Designing a nanobody against a histidine kinase

A phenylalanine on a target loop marks one edge of this site, beside a run of strands bearing both acidic and basic side chains. The target is a histidine kinase from an Actinomycetes bacterium, possibly a single domain of it, and the binder is a nanobody. Every structure here is modelled, and every statement about binding comes from prediction rather than measurement.

Target sequence: MIRDIRLEVEELSTLTAELVDLATDQVQSAEQIGTVDLLALTRDVAQRARRRSGRTIDVSDGGGNSIDGFSNQLLRAVSNLVDNAIKYSPAGSSIEISVDGGSVRVRDHGPGIAEKDLPHIFERFYRSIDARSAPGSGLGLAIVADAVSRHQGTVFAANAPDGGAIVGFDLPEP

Starting nanobody: QVQLVESGGGLVQPGRSLRLSCAASGYILNIGEMAWYRQAPGKQRELVASITSTGRIKYADSVKGRFTISRDNGKNTVYLQMNSLKPEDTAVYYCNVGYDAYWGQGTQVTVSS

Predicted complex (target, then binder):
Amino acid sequence: MIRDIRLEVEELSTLTAELVDLATDQVQSAEQIGTVDLLALTRDVAQRARRRSGRTIDVSDGGGNSIDGFSNQLLRAVSNLVDNAIKYSPAGSSIEISVDGGSVRVRDHGPGIAEKDLPHIFERFYRSIDARSAPGSGLGLAIVADAVSRHQGTVFAANAPDGGAIVGFDLPEP
Amino acid sequence: QVQLVESGGGLVQPGRSLRLSCAASGYILNIGEMAWYRQAPGKQRELVASITSTGRIKYADSVKGRFTISRDNGKNTVYLQMNSLKPEDTAVYYCNVGYDAYWGQGTQVTVSS
Repeated sequence: MIRDIRLEVEELSTLTAELVDLATDQVQSAEQIGTVDLLALTRDVAQRARRRSGRTIDVSDGGGNSIDGFSNQLLRAVSNLVDNAIKYSPAGSSIEISVDGGSVRVRDHGPGIAEKDLPHIFERFYRSIDARSAPGSGLGLAIVADAVSRHQGTVFAANAPDGGAIVGFDLPEP
Repeated sequence: QVQLVESGGGLVQPGRSLRLSCAASGYILNIGEMAWYRQAPGKQRELVASITSTGRIKYADSVKGRFTISRDNGKNTVYLQMNSLKPEDTAVYYCNVGYDAYWGQGTQVTVSS
């Protein structure tokens, strides 16, 4: 009973933080656009994720140029992609991230995304039947979609042929 | 499930042109990058050209100036216009979408000397 209440409080805390992030991104639309090196940003996100999760996370450089954007919004977007990959893939499995200019791709080795869920995974509060047993509010990928939209980009998701999901975004380059 | 339908391959003389197309169908949330790869007999598969959903294009050095990639996001279709074809362009050409997620069966392009 006490353990169940603590888990529910932790879920509410996660939901509250994600709602604040979404509201903060909307208010921060007046923030100054800067030059963002997505590769450097992604390497920083990956390093932090390795420390907290113990996972093998590989970041590859596909080339390309820096983009114009809001670095804190893109940091949150990449962080949410990586957190999603960690959450829904087996412990001990690897995660591969590819950065190519304005494009970021995160590959996991989990169960993939059911075809019926693919149109909805970026919607606020959406959780598939298979994901309902895991912690989360269904806002993480919505935060990604919001940040990407503010950069005139496109989110995408696919299933890898050998299993797992590929989730990411393309941003316009200057 | 995603299906890729490639077309436009064939046998042509050096200096001529071909236009490849690849249409993706099925349950897809924004395909992302679309690409053409090729594999000649006895060689590894190599990137020929790629284009992202936002229009960022890459070409292999060997095809720059001769080949043009384009896409129609409304039809989930990628095209490869191949001009000034050479015998060394002979290969099976593969459509790839979704950053390695989905591959076509390949279409043969043969440039006869």

Numbering runs sequentially along each chain, without an antibody scheme. Mutations are always in the binder, and each variant is made from and compared with the working design, the best so far.

Problem: What does I28->F do in CDR1?

Solution: The variant scores far below the starting design in the prediction. Binder I28 has no steady contact with the target, and with phenylalanine no reliable pose emerges, so contacts cannot explain the drop.

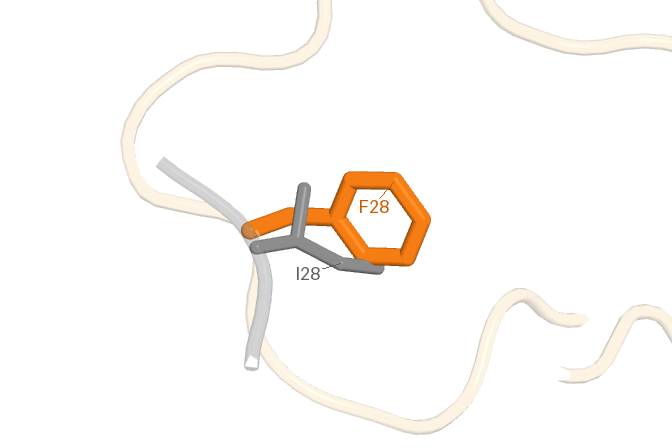
I28->F is laid onto the earlier pose with no target residue near enough to draw; close-ups show old side chains gray, new ones orange and target residues blue. The close-ups each come from a single predicted structure, whose polar contacts are dashed; a bond that most other predictions lack is treated as absent in the text.

Problem: How does K58->N fare in CDR2?

Solution: Computed binding goes down sharply. Binder K58 forms a salt bridge with target D100 and hydrogen-bonds to the backbone of target G62. The variant has no dependable pose, perhaps because short, neutral asparagine lacks lysine's reach and charge.

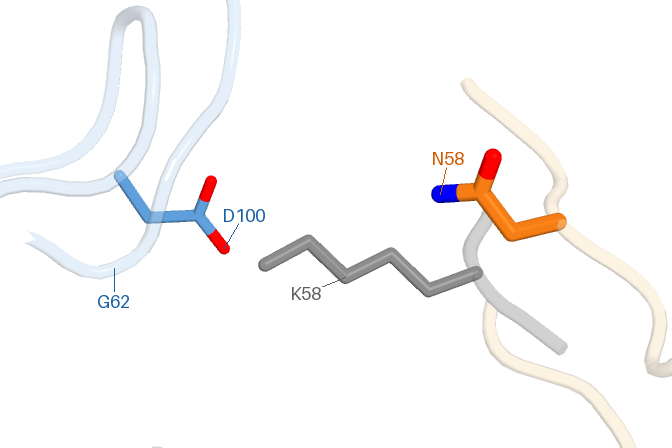
K58->N is shown with target G62 and D100.

Problem: What follows from I28->F + T54->V + Y99->W, one mutation in each CDR?

Solution: The variant comes out ahead in the prediction and becomes the working design. F28 now rests against target P119. V54 keeps threonine's contacts with target D170, L171 and P172, minus a hydrogen bond. W99 lies against target S98, R105 and I166, giving up tyrosine's F156 contact and bonds to R105 and D170. Binder E33 also gains a salt bridge with target R105. No single mutation can take the credit, and the effect of F28 seems to depend on its company.

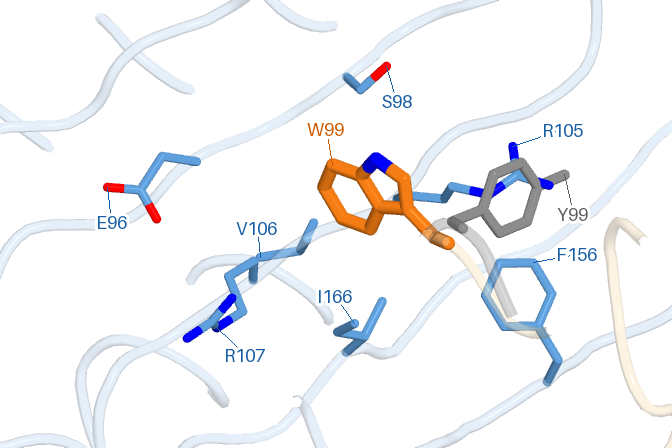
Y99->W is shown with target residues including S98, R105, F156 and I166.

Problem: What happens with L29->W + R56->D + D100->F, again spanning the CDRs?

Solution: Predicted binding falls steeply, and the model cannot place the binder with confidence. L29 had touched target P119 and F122, while binder D100 only grazed target P161. R56 had salt bridges with target D100 and E173, which could repel an aspartate, but the three effects cannot be separated.

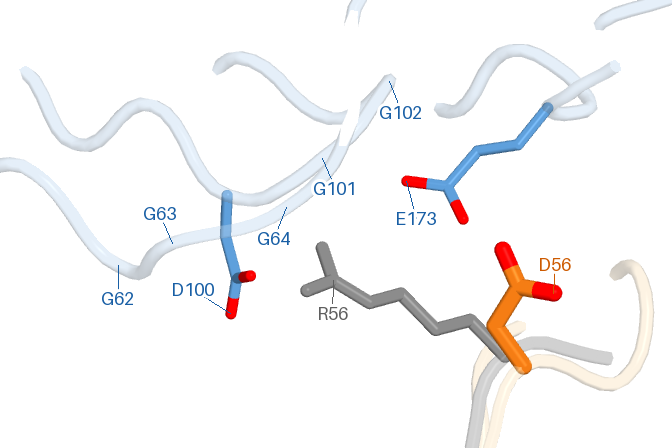
R56->D is laid onto the earlier pose near target D100 and E173.

Problem: What about R56->N alone?

Solution: This variant scores far above the working design in the prediction and replaces it. Both of arginine's salt bridges go. Asparagine instead hydrogen-bonds to the backbone of target L171 and E173 and sits against P172 and E173. The pose shifts: binder L29 gains a backbone-to-backbone bond with target A157, while binder E33 loses its salt bridge and sits near the like charge of target D100. A short polar side chain plausibly lets the binder settle better against the target's tail.

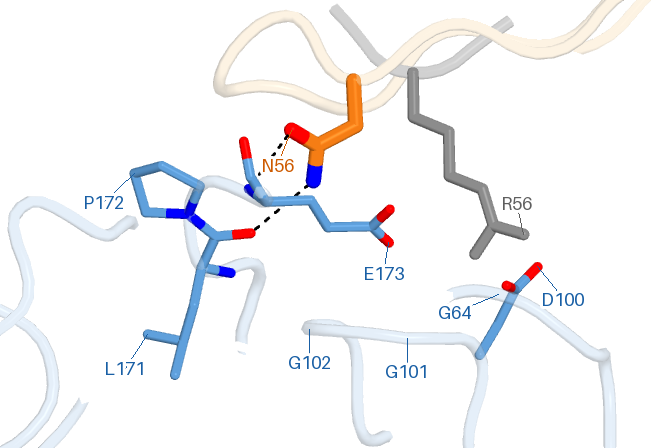
R56->N is shown with target D100, L171, P172 and E173.

Problem: How does G32->R in CDR1 compare?

Solution: It comes out far behind in the prediction, without a trustworthy pose. Binder G32 lightly brushes target F156 and D170. Arginine could in principle pair with that aspartate, but there may be no room for it.

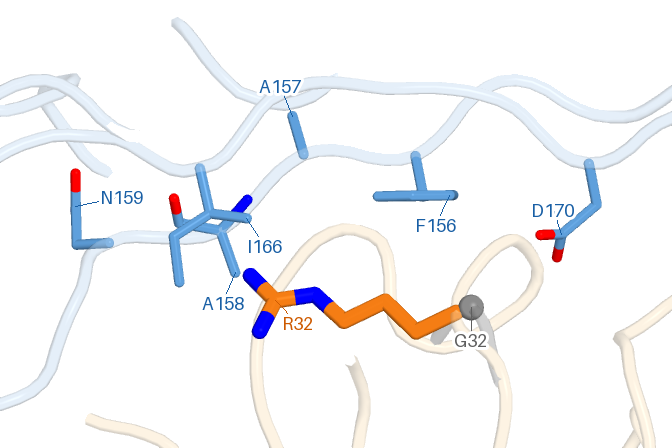
G32->R is laid onto the earlier pose near target F156 and D170.

Problem: What is the effect of E33->R + T52->R + W99->Y, across the three CDRs?

Solution: Computed binding drops a long way. R33 removes the like-charge pairing with target D100 but hardly reaches it. R52 trades contact with target D170 for a salt bridge with E173 and bonds to the D100 and L171 backbones. Y99 stays against target S103 and R105, bonding to S103 in place of R105. Binder N56 loses its hold on target L171 and P172, which may outweigh the new charge pair.

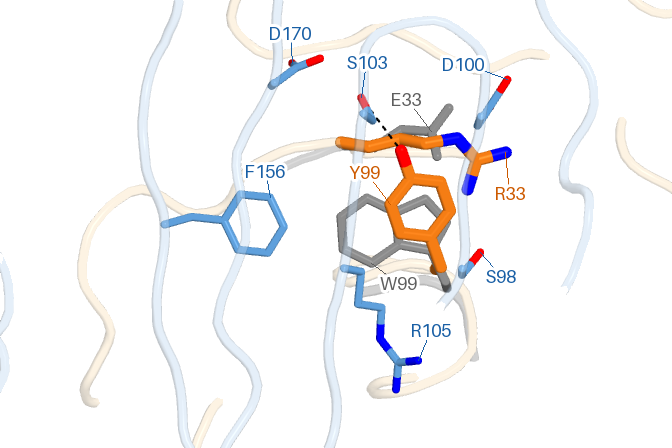
W99->Y and E33->R are shown with target D100, S103 and R105.

Problem: What does L29->Y do in CDR1?

Solution: Computed binding goes up, and the mutation joins the working design. Tyrosine keeps leucine's contacts with target P119, F122 and A157, including the backbone bond to A157, and also reaches V155. The ring probably covers this hydrophobic patch more fully. Binder W99 meanwhile loses its backbone bond to target R105.

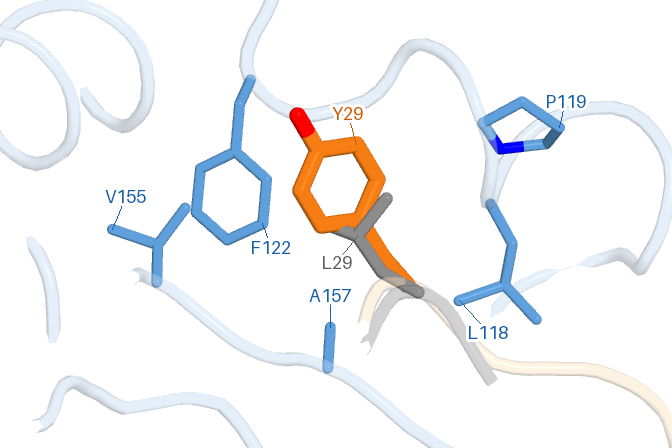
L29->Y is shown with target P119, F122, V155 and A157.

Problem: How does N56->L fare in CDR2?

Solution: The variant scores below the working design in the prediction. Leucine still touches target P172 and E173, but the hydrogen bonds to the L171 and E173 backbone vanish. The sizes are similar, so asparagine's amide is probably what matters.

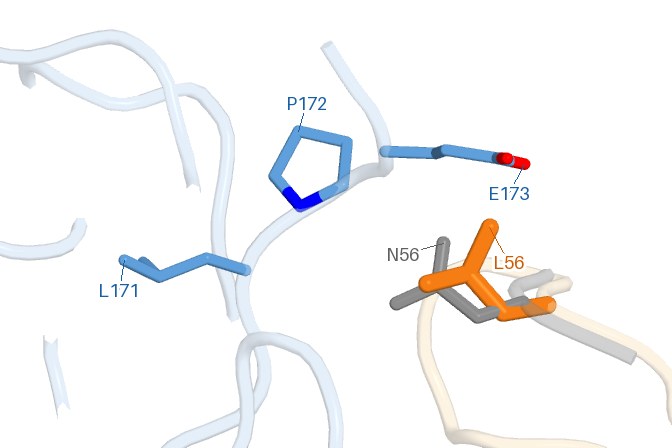
N56->L is shown with target L171, P172 and E173.

Problem: What comes of Y29->R in CDR1?

Solution: The prediction puts it far behind and offers no convincing pose. Tyrosine had covered target P119, F122, V155 and A157, a nonpolar surface likely to be a poor home for a charge.

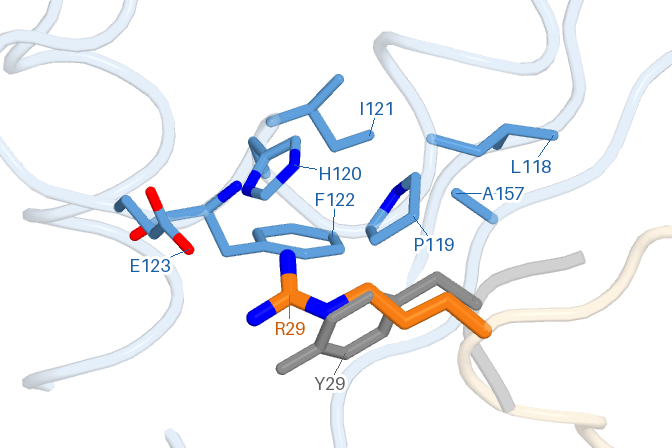
Y29->R is laid onto the earlier pose near target P119, F122 and A157.

Problem: How does Y27->H + Y29->L + T52->K, in CDR1 and CDR2, compare?

Solution: Computed binding goes down. H27 stays against target E115 and adds a hydrogen bond, while L29 keeps target F122 and the A157 bond but loses P119 and V155. K52 leaves target D170 for a salt bridge with E173 and bonds to D100 and S103. Binder S53 loses its bonds to target D170, and binder N56 its bond to target L171. Both the return to leucine and the disturbed CDR2 could contribute.

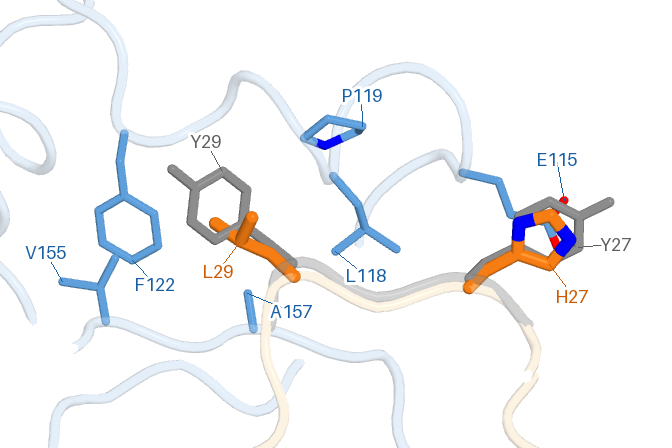
Y29->L and Y27->H are shown with target E115, P119, F122, V155 and A157.

Problem: What does G98->N do in CDR3?

Solution: The variant scores level with the working design in the prediction and is not kept. Glycine's faint contact with target R105 becomes a hydrogen bond from the binder's backbone, with no evident benefit.

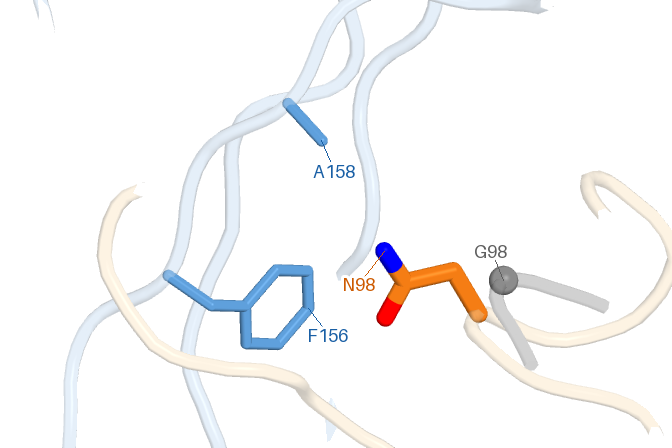
G98->N is shown with target F156 and A158.

Problem: What follows from Y27->Q + F28->E + Y29->N, all in CDR1?

Solution: Predicted binding goes down heavily. Q27 moves from target E115 to L118 and the A157 backbone, E28 loses phenylalanine's light contacts, and N29 retains only target P119. In the shifted pose, binder N30 takes over target F122 and the A157 bond but releases V155, and binder S53 loses its backbone bond to target D170. Replacing three aromatic rings with polar groups probably leaves the hydrophobic patch poorly covered.

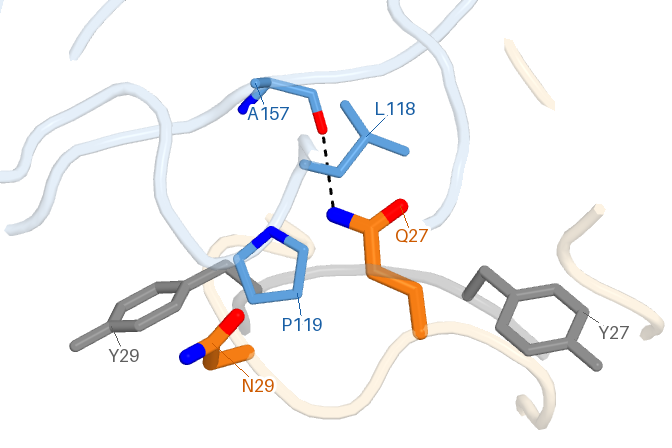
Y29->N and Y27->Q are shown with target L118, P119 and A157, with the old binder laid onto the new pose.

Problem: What happens with S53->G + N56->F + W99->Y, in CDR2 and CDR3?

Solution: The variant comes out behind in the prediction. G53 keeps its backbone bond to target D170 but lacks serine's side-chain bond. F56 touches only target E173 and loses asparagine's hydrogen bonds, as leucine did. Y99 exchanges target S98, S103 and V104 for F156 and a backbone bond to R105. Binder K58 also lets go of target G62. The lost CDR2 bonds are a plausible cause, though none is isolated.

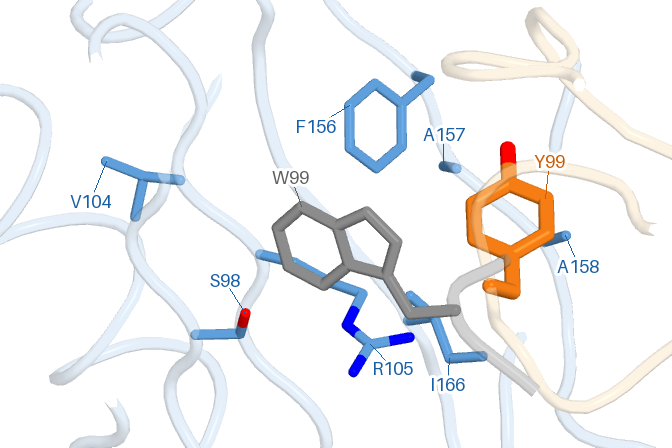
W99->Y is shown with target S98, V104, R105 and F156.

Problem: How does G32->I fare in CDR1?

Solution: It scores far below the working design in the prediction, with no settled pose. Large charged and nonpolar replacements now give the same result, suggesting tight space by target F156 and D170, or a loop that needs glycine's flexibility.

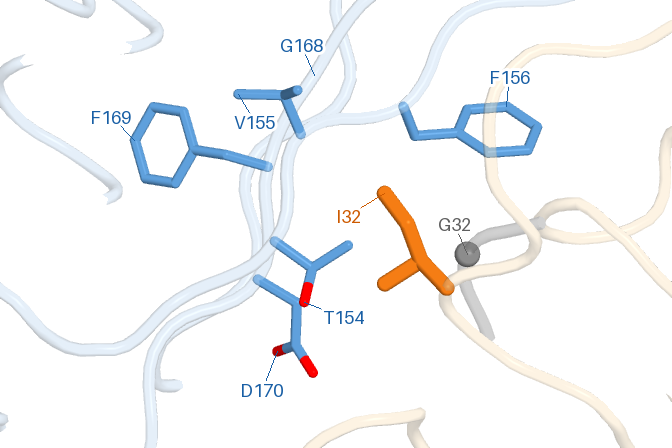
G32->I is laid onto the earlier pose near target F156 and D170.

Problem: What is the effect of Y102->D in CDR3?

Solution: Computed binding is essentially unchanged, and the working design stays. Aspartate keeps contact with target P161 but loses the bond to the N159 backbone. Binder W99 moves from target S98 and S103 toward F156 and A158, which may compensate.

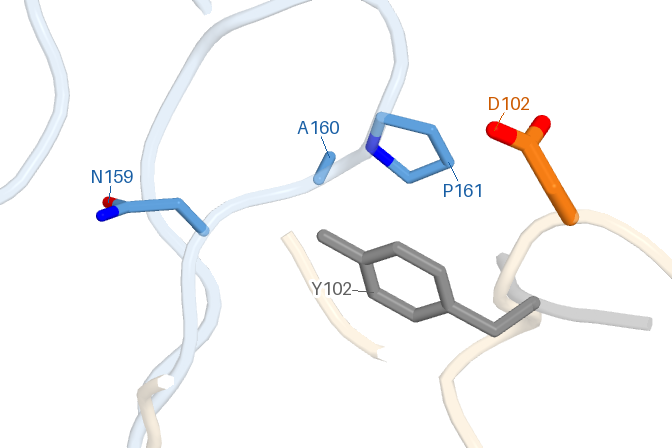
Y102->D is shown with target N159, A160 and P161.

The best design overall carries I28->F + L29->Y + T54->V + R56->N + Y99->W. It has a confidently modelled interface and scores far above the start in the prediction.

Final nanobody: QVQLVESGGGLVQPGRSLRLSCAASGYFYNIGEMAWYRQAPGKQRELVASITSVGNIKYADSVKGRFTISRDNGKNTVYLQMNSLKPEDTAVYYCNVGWDAYWGQGTQVTVSS

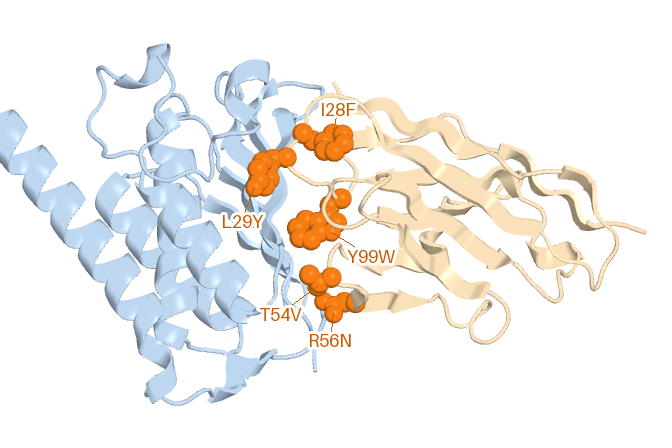
The final complex shows the target in pale blue, the binder in pale orange and the side chains that differ from the start as orange spheres.

For this target, the predictions favor tyrosine at binder position 29, covering target P119, F122, V155 and A157. In CDR2 they favor asparagine at 56, bonding to the backbone of target L171 and E173, and lysine at 58, paired with target D100. Binder T52, S53 and V54 around target D170, and W99 against target R105, complete the main modelled interface, although they were changed only in combinations. Binder positions 98 and 102 each tolerate the one substitution tried.

The predictions argue against bulk at binder position 32, arginine at 29, nonpolar side chains at 56 and stripping CDR1 of its aromatic rings. Long basic side chains at 52 also deserve caution: both variants carrying one gain a salt bridge with target E173, lose neighbouring hydrogen bonds and fall behind in computed binding.